# Reshaping a minibinder for a tRNA-guanine transglycosylase-like domain

Our target is the tRNA-guanine(15) transglycosylase-like domain-containing protein from Amniota.

Target sequence: MMIGVIEGGDVLEERLRSARETAKRPVAGFLLDAFQGNTMTKEIKLELLTSVIAELPEDKPRLIHGIGKPDEVLECIKRGIDIFDSCFPYQVTERCCALSFNYDYQLNTETADIKEDGKTEVRKDDEKTNDETCSEAQEMTSFEIHLKEIKYQDDFNPIVNGCSCYCCQNHSRAYIHHLVVTKELLAYVLLMMHNFQHYFSFFSSVRNALKEDKLDQLSKIISRQAL

Starting minibinder: SRRRVIVFEVFFGPLFPLIRRLRKFKDDDPEAYEPLAQLVRYMIEQVAEDVEEMAERVPDGSDEIVRSWREWADQAADELDRIERS

Backbone model:
Amino acid sequence: MMIGVIEGGDVLEERLRSARETAKRPVAGFLLDAFQGNTMTKEIKLELLTSVIAELPEDKPRLIHGIGKPDEVLECIKRGIDIFDSCFPYQVTERCCALSFNYDYQLNTETADIKEDGKTEVRKDDEKTNDETCSEAQEMTSFEIHLKEIKYQDDFNPIVNGCSCYCCQNHSRAYIHHLVVTKELLAYVLLMMHNFQHYFSFFSSVRNALKEDKLDQLSKIISRQAL
Amino acid sequence: SRRRVIVFEVFFGPLFPLIRRLRKFKDDDPEAYEPLAQLVRYMIEQVAEDVEEMAERVPDGSDEIVRSWREWADQAADELDRIERS
Repeated sequence: MMIGVIEGGDVLEERLRSARETAKRPVAGFLLDAFQGNTMTKEIKLELLTSVIAELPEDKPRLIHGIGKPDEVLECIKRGIDIFDSCFPYQVTERCCALSFNYDYQLNTETADIKEDGKTEVRKDDEKTNDETCSEAQEMTSFEIHLKEIKYQDDFNPIVNGCSCYCCQNHSRAYIHHLVVTKELLAYVLLMMHNFQHYFSFFSSVRNALKEDKLDQLSKIISRQAL
Repeated sequence: SRRRVIVFEVFFGPLFPLIRRLRKFKDDDPEAYEPLAQLVRYMIEQVAEDVEEMAERVPDGSDEIVRSWREWADQAADELDRIERS
């Protein structure tokens, strides 16, 4: 295996030792995990991750498991993470939610801060169906809407206005709500199509922002939506 | 802050669970099967495109990562083909 796995769990000194030892090996890249401690703030987790990254050579790619939330992705990119392996859009779909966040950093003020009505009550019925490689159980985020909620039953807008995915081009939130409530498998497929396409488009926007030296503008748009 | 043109997303975690769901849908709900199979093909193609873009932009140090991801994408495509034949 030519990928160096950085071990140590939530113990910083063990992660630092692992990073230093692994950096000496002839590896092609490094695989990191997010810090999982439930008593750690996001800011503390990012600071600790930054310390671990500082022990790694800059000329090899750095991969992270378990980070998929758009705001966390951007913070990791700023700290030198290259590749993200997450189940985030899949997890959003599993909780009958749809990604609704805006990632267009090239906006002027007329479209920049349009906030979807995206905050929903947290559902407790997450299905832990399998031993998946994505081990994070995540509650609903501010980046998504929960289409099972009653307020969507007569909402005839698409999931995201202007979205080019098949679901948004052909169906309303009300239609998806109906499919979710009646437990039709088509609901799952339509949500998956939307969520993965939206997430791919977010990463395409990230890559464009990096090329144009506008990552800060994208980060500002995303961080406003994380509140 | 470091600029990187090679920032990518990968879906090693969700792809095989989705393929397993395809197996169940093939018998239970043929109308849902075809769209989900198209989604799985789309995901495999996106990973393959990202891998090739990475190979063009990242120097020799990523050759083994690129090969591993190509093999993984091929394995996923083979599993999908196996489901379609069953």

Every structure here is predicted, and every outcome comes from a model's rating of the interface, with no experiment behind it.

## The strand and its neighbors

Let's begin in the loop before the binder's strand, changing valine 5 to arginine. The valine has no consistent partner on the target. Predicted binding is essentially unchanged. The arginine reaches the target's Leu210, but that contact seems to add little, and the starting sequence remains our working design.

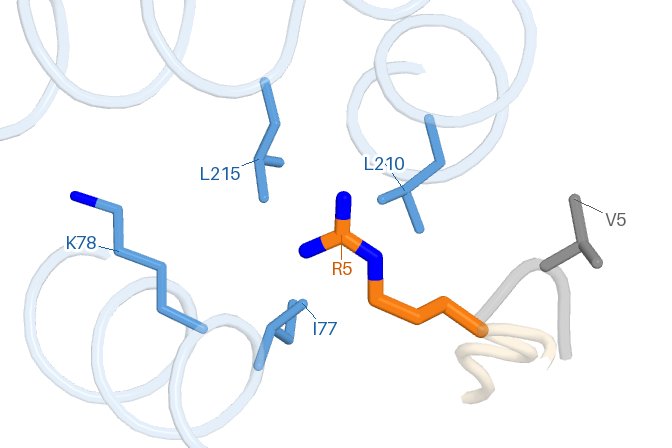
Valine 5 to arginine, with the old binder overlaid on the new pose: old side chain gray, new one orange, and target Ile77, Lys78, Leu210 and Leu215 blue. Dashes in these pictures mark polar contacts in a single prediction; the text counts only contacts that most of the models share.

On the strand itself, we change glutamate 9 to valine. The glutamate lies against target Phe200 and Phe203 and forms a salt bridge with Arg207. The mutant comes out level by the score, so glutamate stays. Valine adds target Phe84 and Tyr199 to those aromatic neighbors, and binder Val10 gains a backbone hydrogen bond to target Ser86. Perhaps these gains just offset the lost salt bridge.

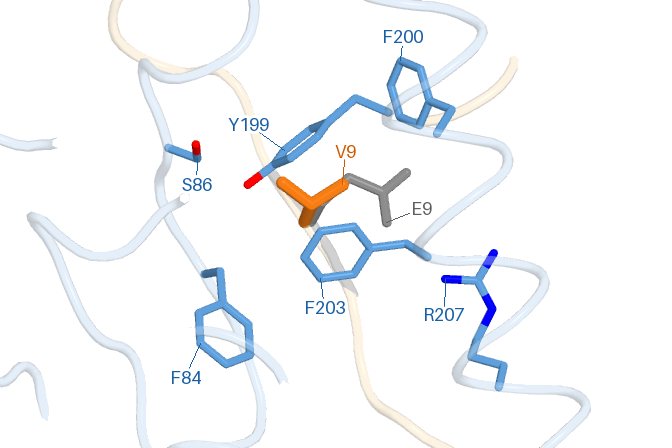
Glutamate 9 to valine, among target Phe84, Tyr199, Phe200, Phe203 and Arg207.

In the first helix, we change arginine 21 to glutamate. The arginine pairs with target Glu94, and both touches and hydrogen-bonds to Tyr188. This mutant is expected to be a weaker binder. The model cannot place it with confidence, so we have no new contacts to read. Repulsion from the target's Glu94 is a plausible cause.

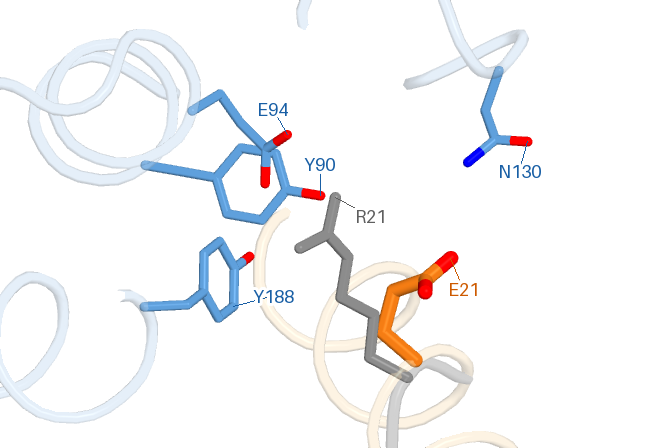
Arginine 21 to glutamate, overlaid on the earlier pose beside target Tyr90, Glu94 and Tyr188.

Over in the third helix, we change serine 62 to methionine. The serine only grazes target Pro61. The modelled interaction holds steady, and we keep serine. Methionine does settle against target Ala28 and Pro61, which shows us that added contact need not improve a prediction.

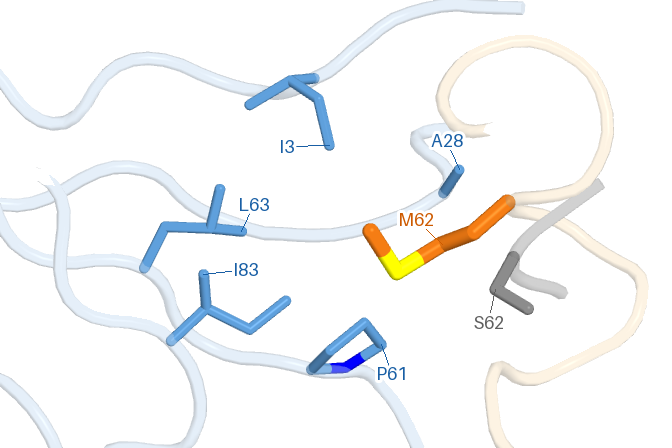
Serine 62 to methionine, near target Ala28 and Pro61.

Back on the strand, we change phenylalanine 8 to methionine. The phenylalanine engages through its backbone, hydrogen-bonding to the backbone of target Asp82 and Phe84. Predicted binding is stronger, and this becomes the working design. Methionine preserves those bonds and rests its side chain on target Ile83, probably because a flexible chain fits where a rigid ring cannot. Next door, binder Glu9 now hydrogen-bonds to target Ser86 and sits near the negatively charged Asp85.

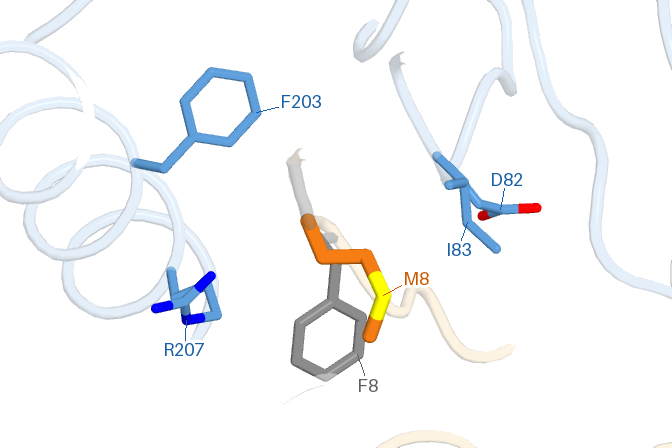
Phenylalanine 8 to methionine, beside target Asp82 and Ile83.

## The surface around target Phe196 and Phe200

Just beyond the strand, we change phenylalanine 11 to glutamine. The ring nestles among target Pro89, Phe196, Tyr199 and Phe200. The change is computed to be unfavorable. Glutamine still touches the target's Phe196 and Phe200 and finds a hydrogen bond to the Ser86 backbone, but it loses Pro89 and Tyr199. That polar bond apparently cannot replace a ring in such hydrophobic surroundings.

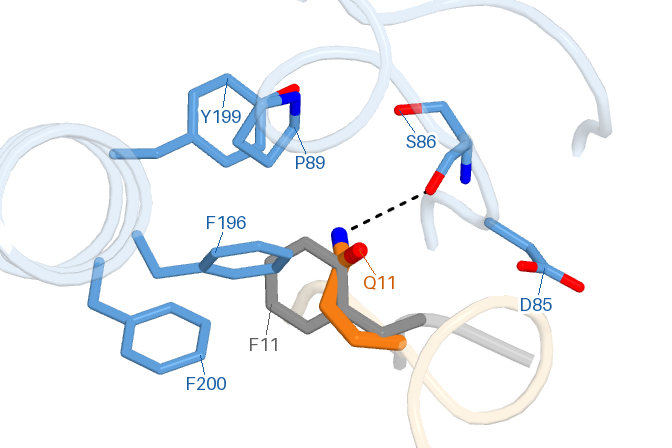
Phenylalanine 11 to glutamine, with target Ser86, Pro89, Phe196, Tyr199 and Phe200.

In the second helix, we change glutamine 46 to valine. The glutamine leans on target Phe200. The modelled interaction gets weaker. Valine touches the same ring, so the local contacts don't explain the result. Binder Glu9 does lose its hold on target Phe84 and the Ser86 backbone, which may signal a wider shift.

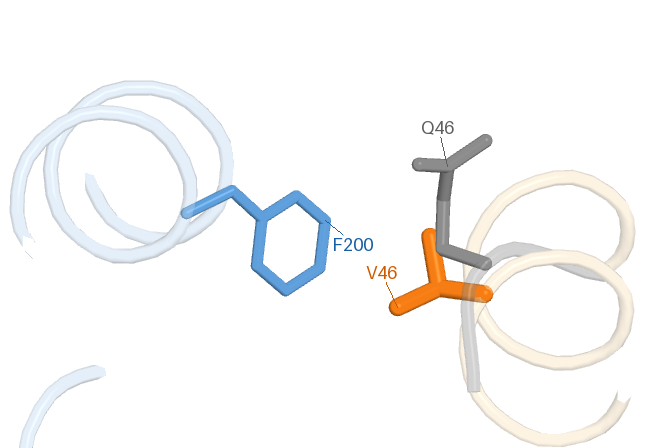
Glutamine 46 to valine, against target Phe200.

Now we change phenylalanine 11 to methionine, putting a flexible, nonpolar chain where the ring meets target Pro89, Phe196, Tyr199 and Phe200. This mutant is inferior by the score. Like glutamine, methionine misses Pro89 and Tyr199, and binder Phe12 also loses its backbone hydrogen bond to target Asp85. The site seems to need the ring's breadth as well as its hydrophobicity.

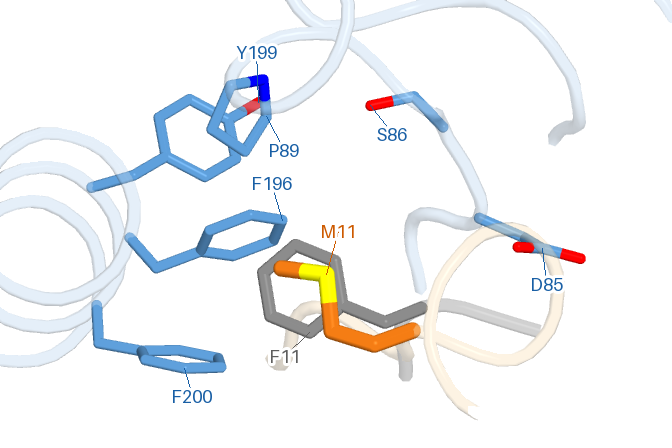
Phenylalanine 11 to methionine, amid target Pro89, Phe196, Tyr199 and Phe200.

## The binder's first two helices

Next we change arginine 21 to tyrosine. In the working design, the arginine forms a salt bridge with target Glu94 and lies along Tyr188. Predicted binding is weaker. Tyrosine finds no lasting contact, and binder Val10, Phe11 and Phe12 each give up an interaction. Together with the glutamate mutant, this suggests that the position needs a long, positively charged side chain.

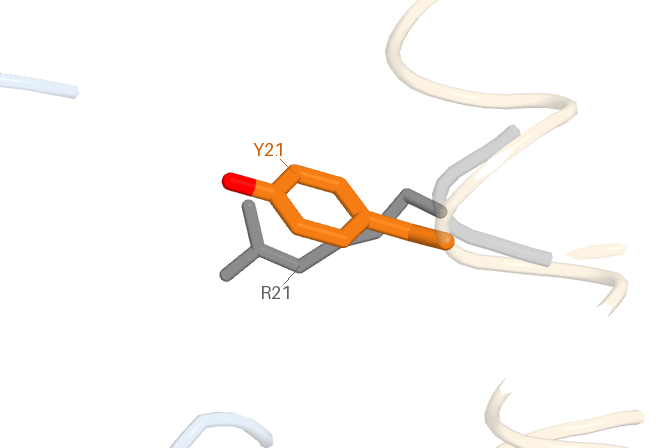
Arginine 21 to tyrosine, with the old binder overlaid on the new pose and no target residue near enough to draw.

What about changing proline 14 to alanine? This first-helix proline touches target Tyr90 and Phe196. The change is computed to be neutral, and we leave it behind. Alanine keeps Phe196 and lets go of Tyr90, so that particular contact appears dispensable.

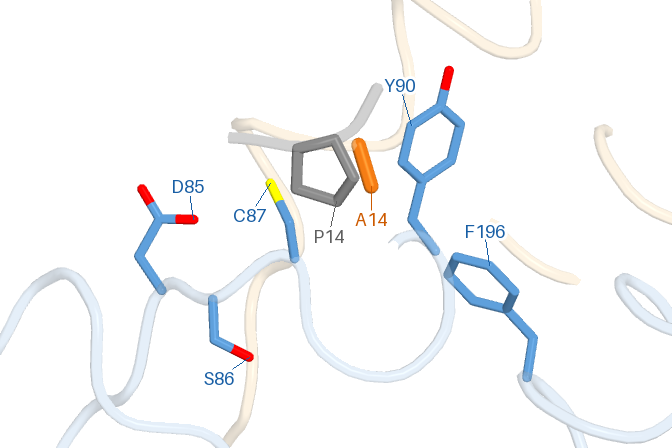
Proline 14 to alanine, near target Cys87, Tyr90 and Phe196.

In the second helix, we change leucine 39 to phenylalanine. The leucine sits against target Met192 and Met193. We get a mutant that is expected to be a weaker binder. The ring keeps both methionines and adds target Phe196, but binder Phe12 loses its backbone bond to target Asp85. The extra bulk may nudge the binder out of position.

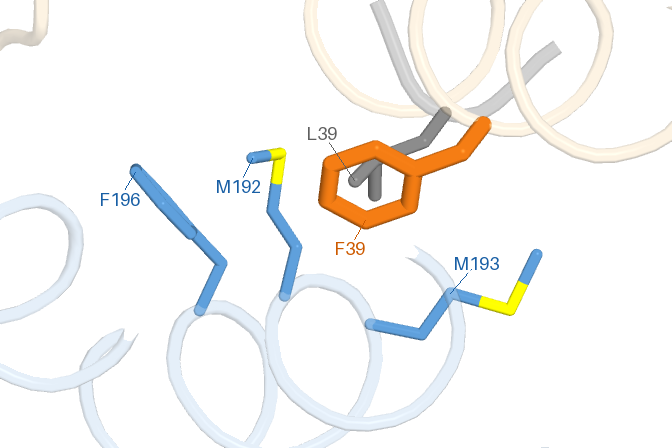
Leucine 39 to phenylalanine, against target Met192, Met193 and Phe196.

One turn earlier, we change leucine 36 to phenylalanine. This leucine contacts target Val189. Predicted binding stays about where it was, so we retain leucine. The ring has the same partner, suggesting that there is room for it but little more to reach.

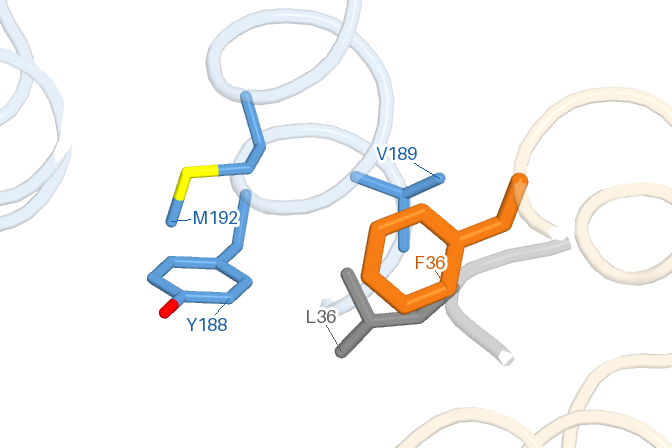
Leucine 36 to phenylalanine, beside target Tyr188, Val189 and Met192.

In the loop between these helices, we change aspartate 29 to tryptophan. The aspartate rests on target Leu185. By the score, the two designs are comparable, and aspartate stays. Tryptophan also touches only Leu185, so this spot seems fairly indifferent to size and charge.

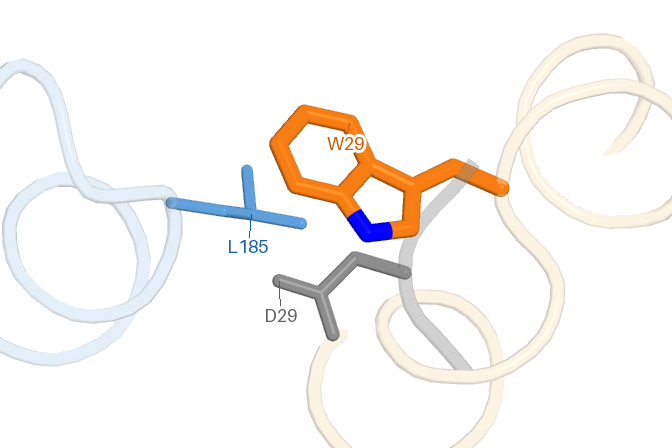
Aspartate 29 to tryptophan, next to target Leu185.

## The target's aromatic cluster

We return to the change of glutamate 9 to valine, now with Met8 in the binder. Here the glutamate touches target Phe84, Tyr199 and Phe203, hydrogen-bonds to Ser86 and lies close to Asp85. The modelled interaction gets stronger, and valine joins the working design. It fits among target Phe84, Tyr199, Phe200 and Phe203, while binder Val10 gains a backbone bond to target Ser86.

Why was this neutral before? At that point, removing glutamate cost a salt bridge. With Met8 present, the bridge is already gone and glutamate faces a like charge, so replacing it probably relieves repulsion. The value of a change can depend on its neighbors.

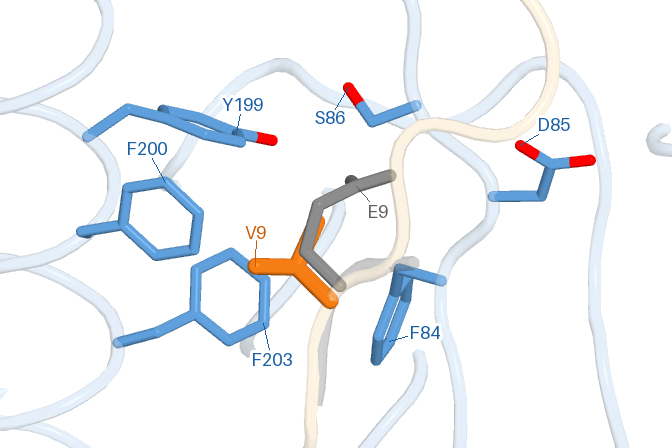
Glutamate 9 to valine, with target Phe84, Asp85, Ser86, Tyr199, Phe200 and Phe203.

With that strand in place, we also revisit phenylalanine 11 to glutamine. The ring still contacts target Pro89, Phe196, Tyr199 and Phe200. Predicted binding is much weaker. Glutamine again trades Pro89 and Tyr199 for a bond to the target's Ser86 backbone. In addition, binder Val9 loses target Phe84, and binder Val10 and Phe12 lose their backbone bonds to target Ser86 and Asp85, respectively. The ring likely anchors this whole stretch.

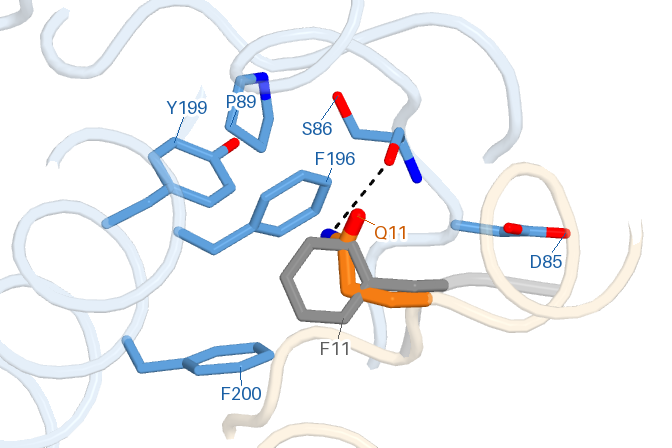
Phenylalanine 11 to glutamine, surrounded by target Asp85, Ser86, Pro89, Phe196, Tyr199 and Phe200.

## The patch around target Met193

Early in the second helix, we change proline 35 to leucine. The proline touches target Met193. This mutant is far superior by the score and becomes the working design. Leucine keeps Met193 and extends to target Tyr166. Farther away, binder Val5, Val47 and Ser62 pick up target Asp82, Phe200 and Pro61, respectively. Longer hydrophobic reach may be responsible, or the helix may seat better without proline's constraint; this mutant cannot separate the two.

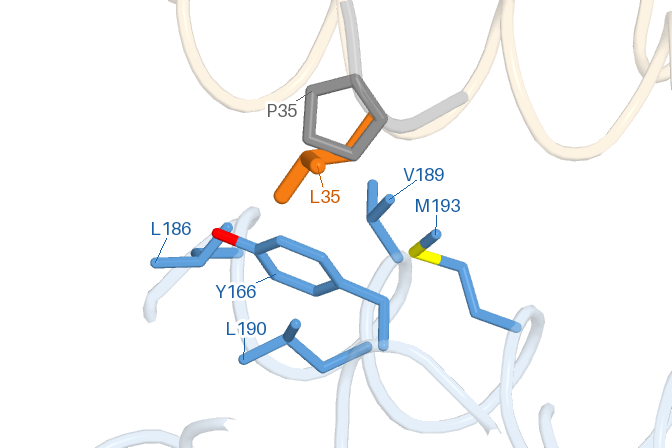
Proline 35 to leucine, near target Tyr166, Leu186, Val189 and Met193.

## The entry to the strand

In the loop leading into the strand, we change isoleucine 6 to arginine. The isoleucine lies against target Arg207. The change is computed to be unfavorable. Arginine keeps that contact but brings two positive charges together, and repulsion is the likely cost. Binder Val47 and Ser62 also lose contacts with the target.

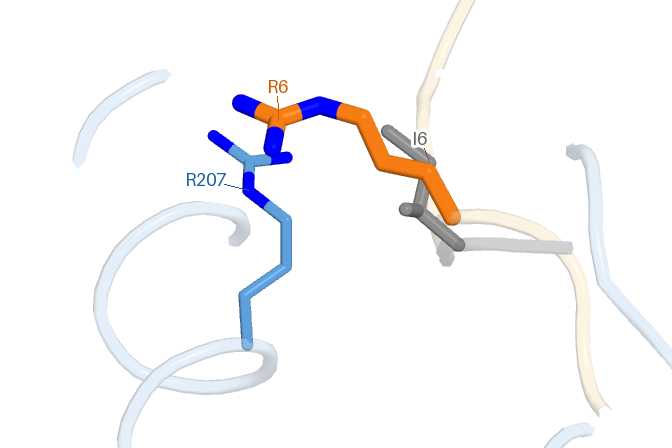
Isoleucine 6 to arginine, beside target Arg207.

On the strand, we change methionine 8 to tryptophan. The methionine touches target Ile83 and pairs with the backbone of Asp82 and Phe84. The modelled interaction gets far weaker. Tryptophan retains only the bond to Phe84, and binder Val5, Val9 and Phe11 lose contacts too. Since methionine also outranks phenylalanine here, we can infer that rigid bulk fits poorly, with the larger ring disturbing the strand pairing itself.

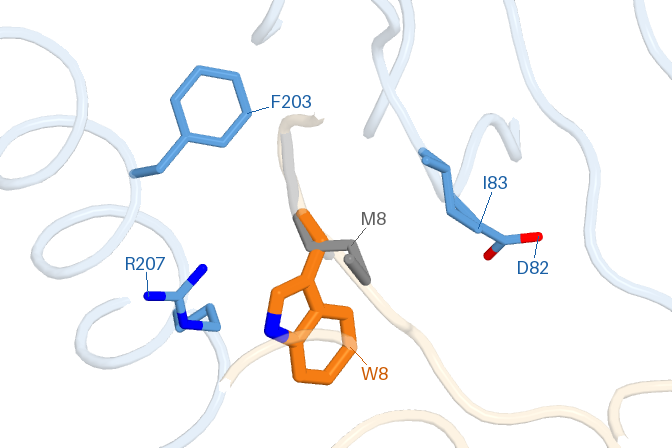
Methionine 8 to tryptophan, with target Asp82, Ile83, Phe203 and Arg207.

## The interface as a whole

Our best design carries three changes: phenylalanine 8 to methionine, glutamate 9 to valine, and proline 35 to leucine. It is expected to be a much stronger binder than the start, and its interface is modelled with confidence.

Final sequence: SRRRVIVMVVFFGPLFPLIRRLRKFKDDDPEAYELLAQLVRYMIEQVAEDVEEMAERVPDGSDEIVRSWREWADQAADELDRIERS

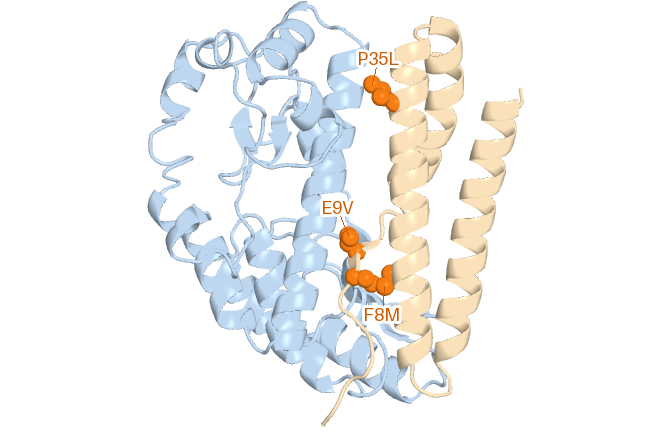
The final complex, with the target pale blue, the binder pale orange and the changed side chains as orange spheres.

So what does this target want? The predictions favor a binder strand whose backbone pairs with target Asp82, Phe84 and Ser86. Along it, they favor flexible methionine at position 8 and, with that in place, compact, nonpolar valine at 9, followed by phenylalanine at 11 to fill the target's aromatic cluster.

On the binder's helices, they favor arginine at 21 opposite target Glu94, leucine at 35 reaching target Tyr166 and Met193, and leucine at 39 against the target's methionines. Glutamine is preferred to valine at 46, for reasons that remain unclear.

They argue against bulky rings at binder positions 8 and 39, against giving up the ring at 11 or the positive charge at 21, and against placing like charges beside target Asp85, Glu94 or Arg207. The changes tried at binder positions 5, 14, 29, 36 and 62 make little predicted difference, although position 9 reminds us that a neutral change can deserve another look once its neighbor changes.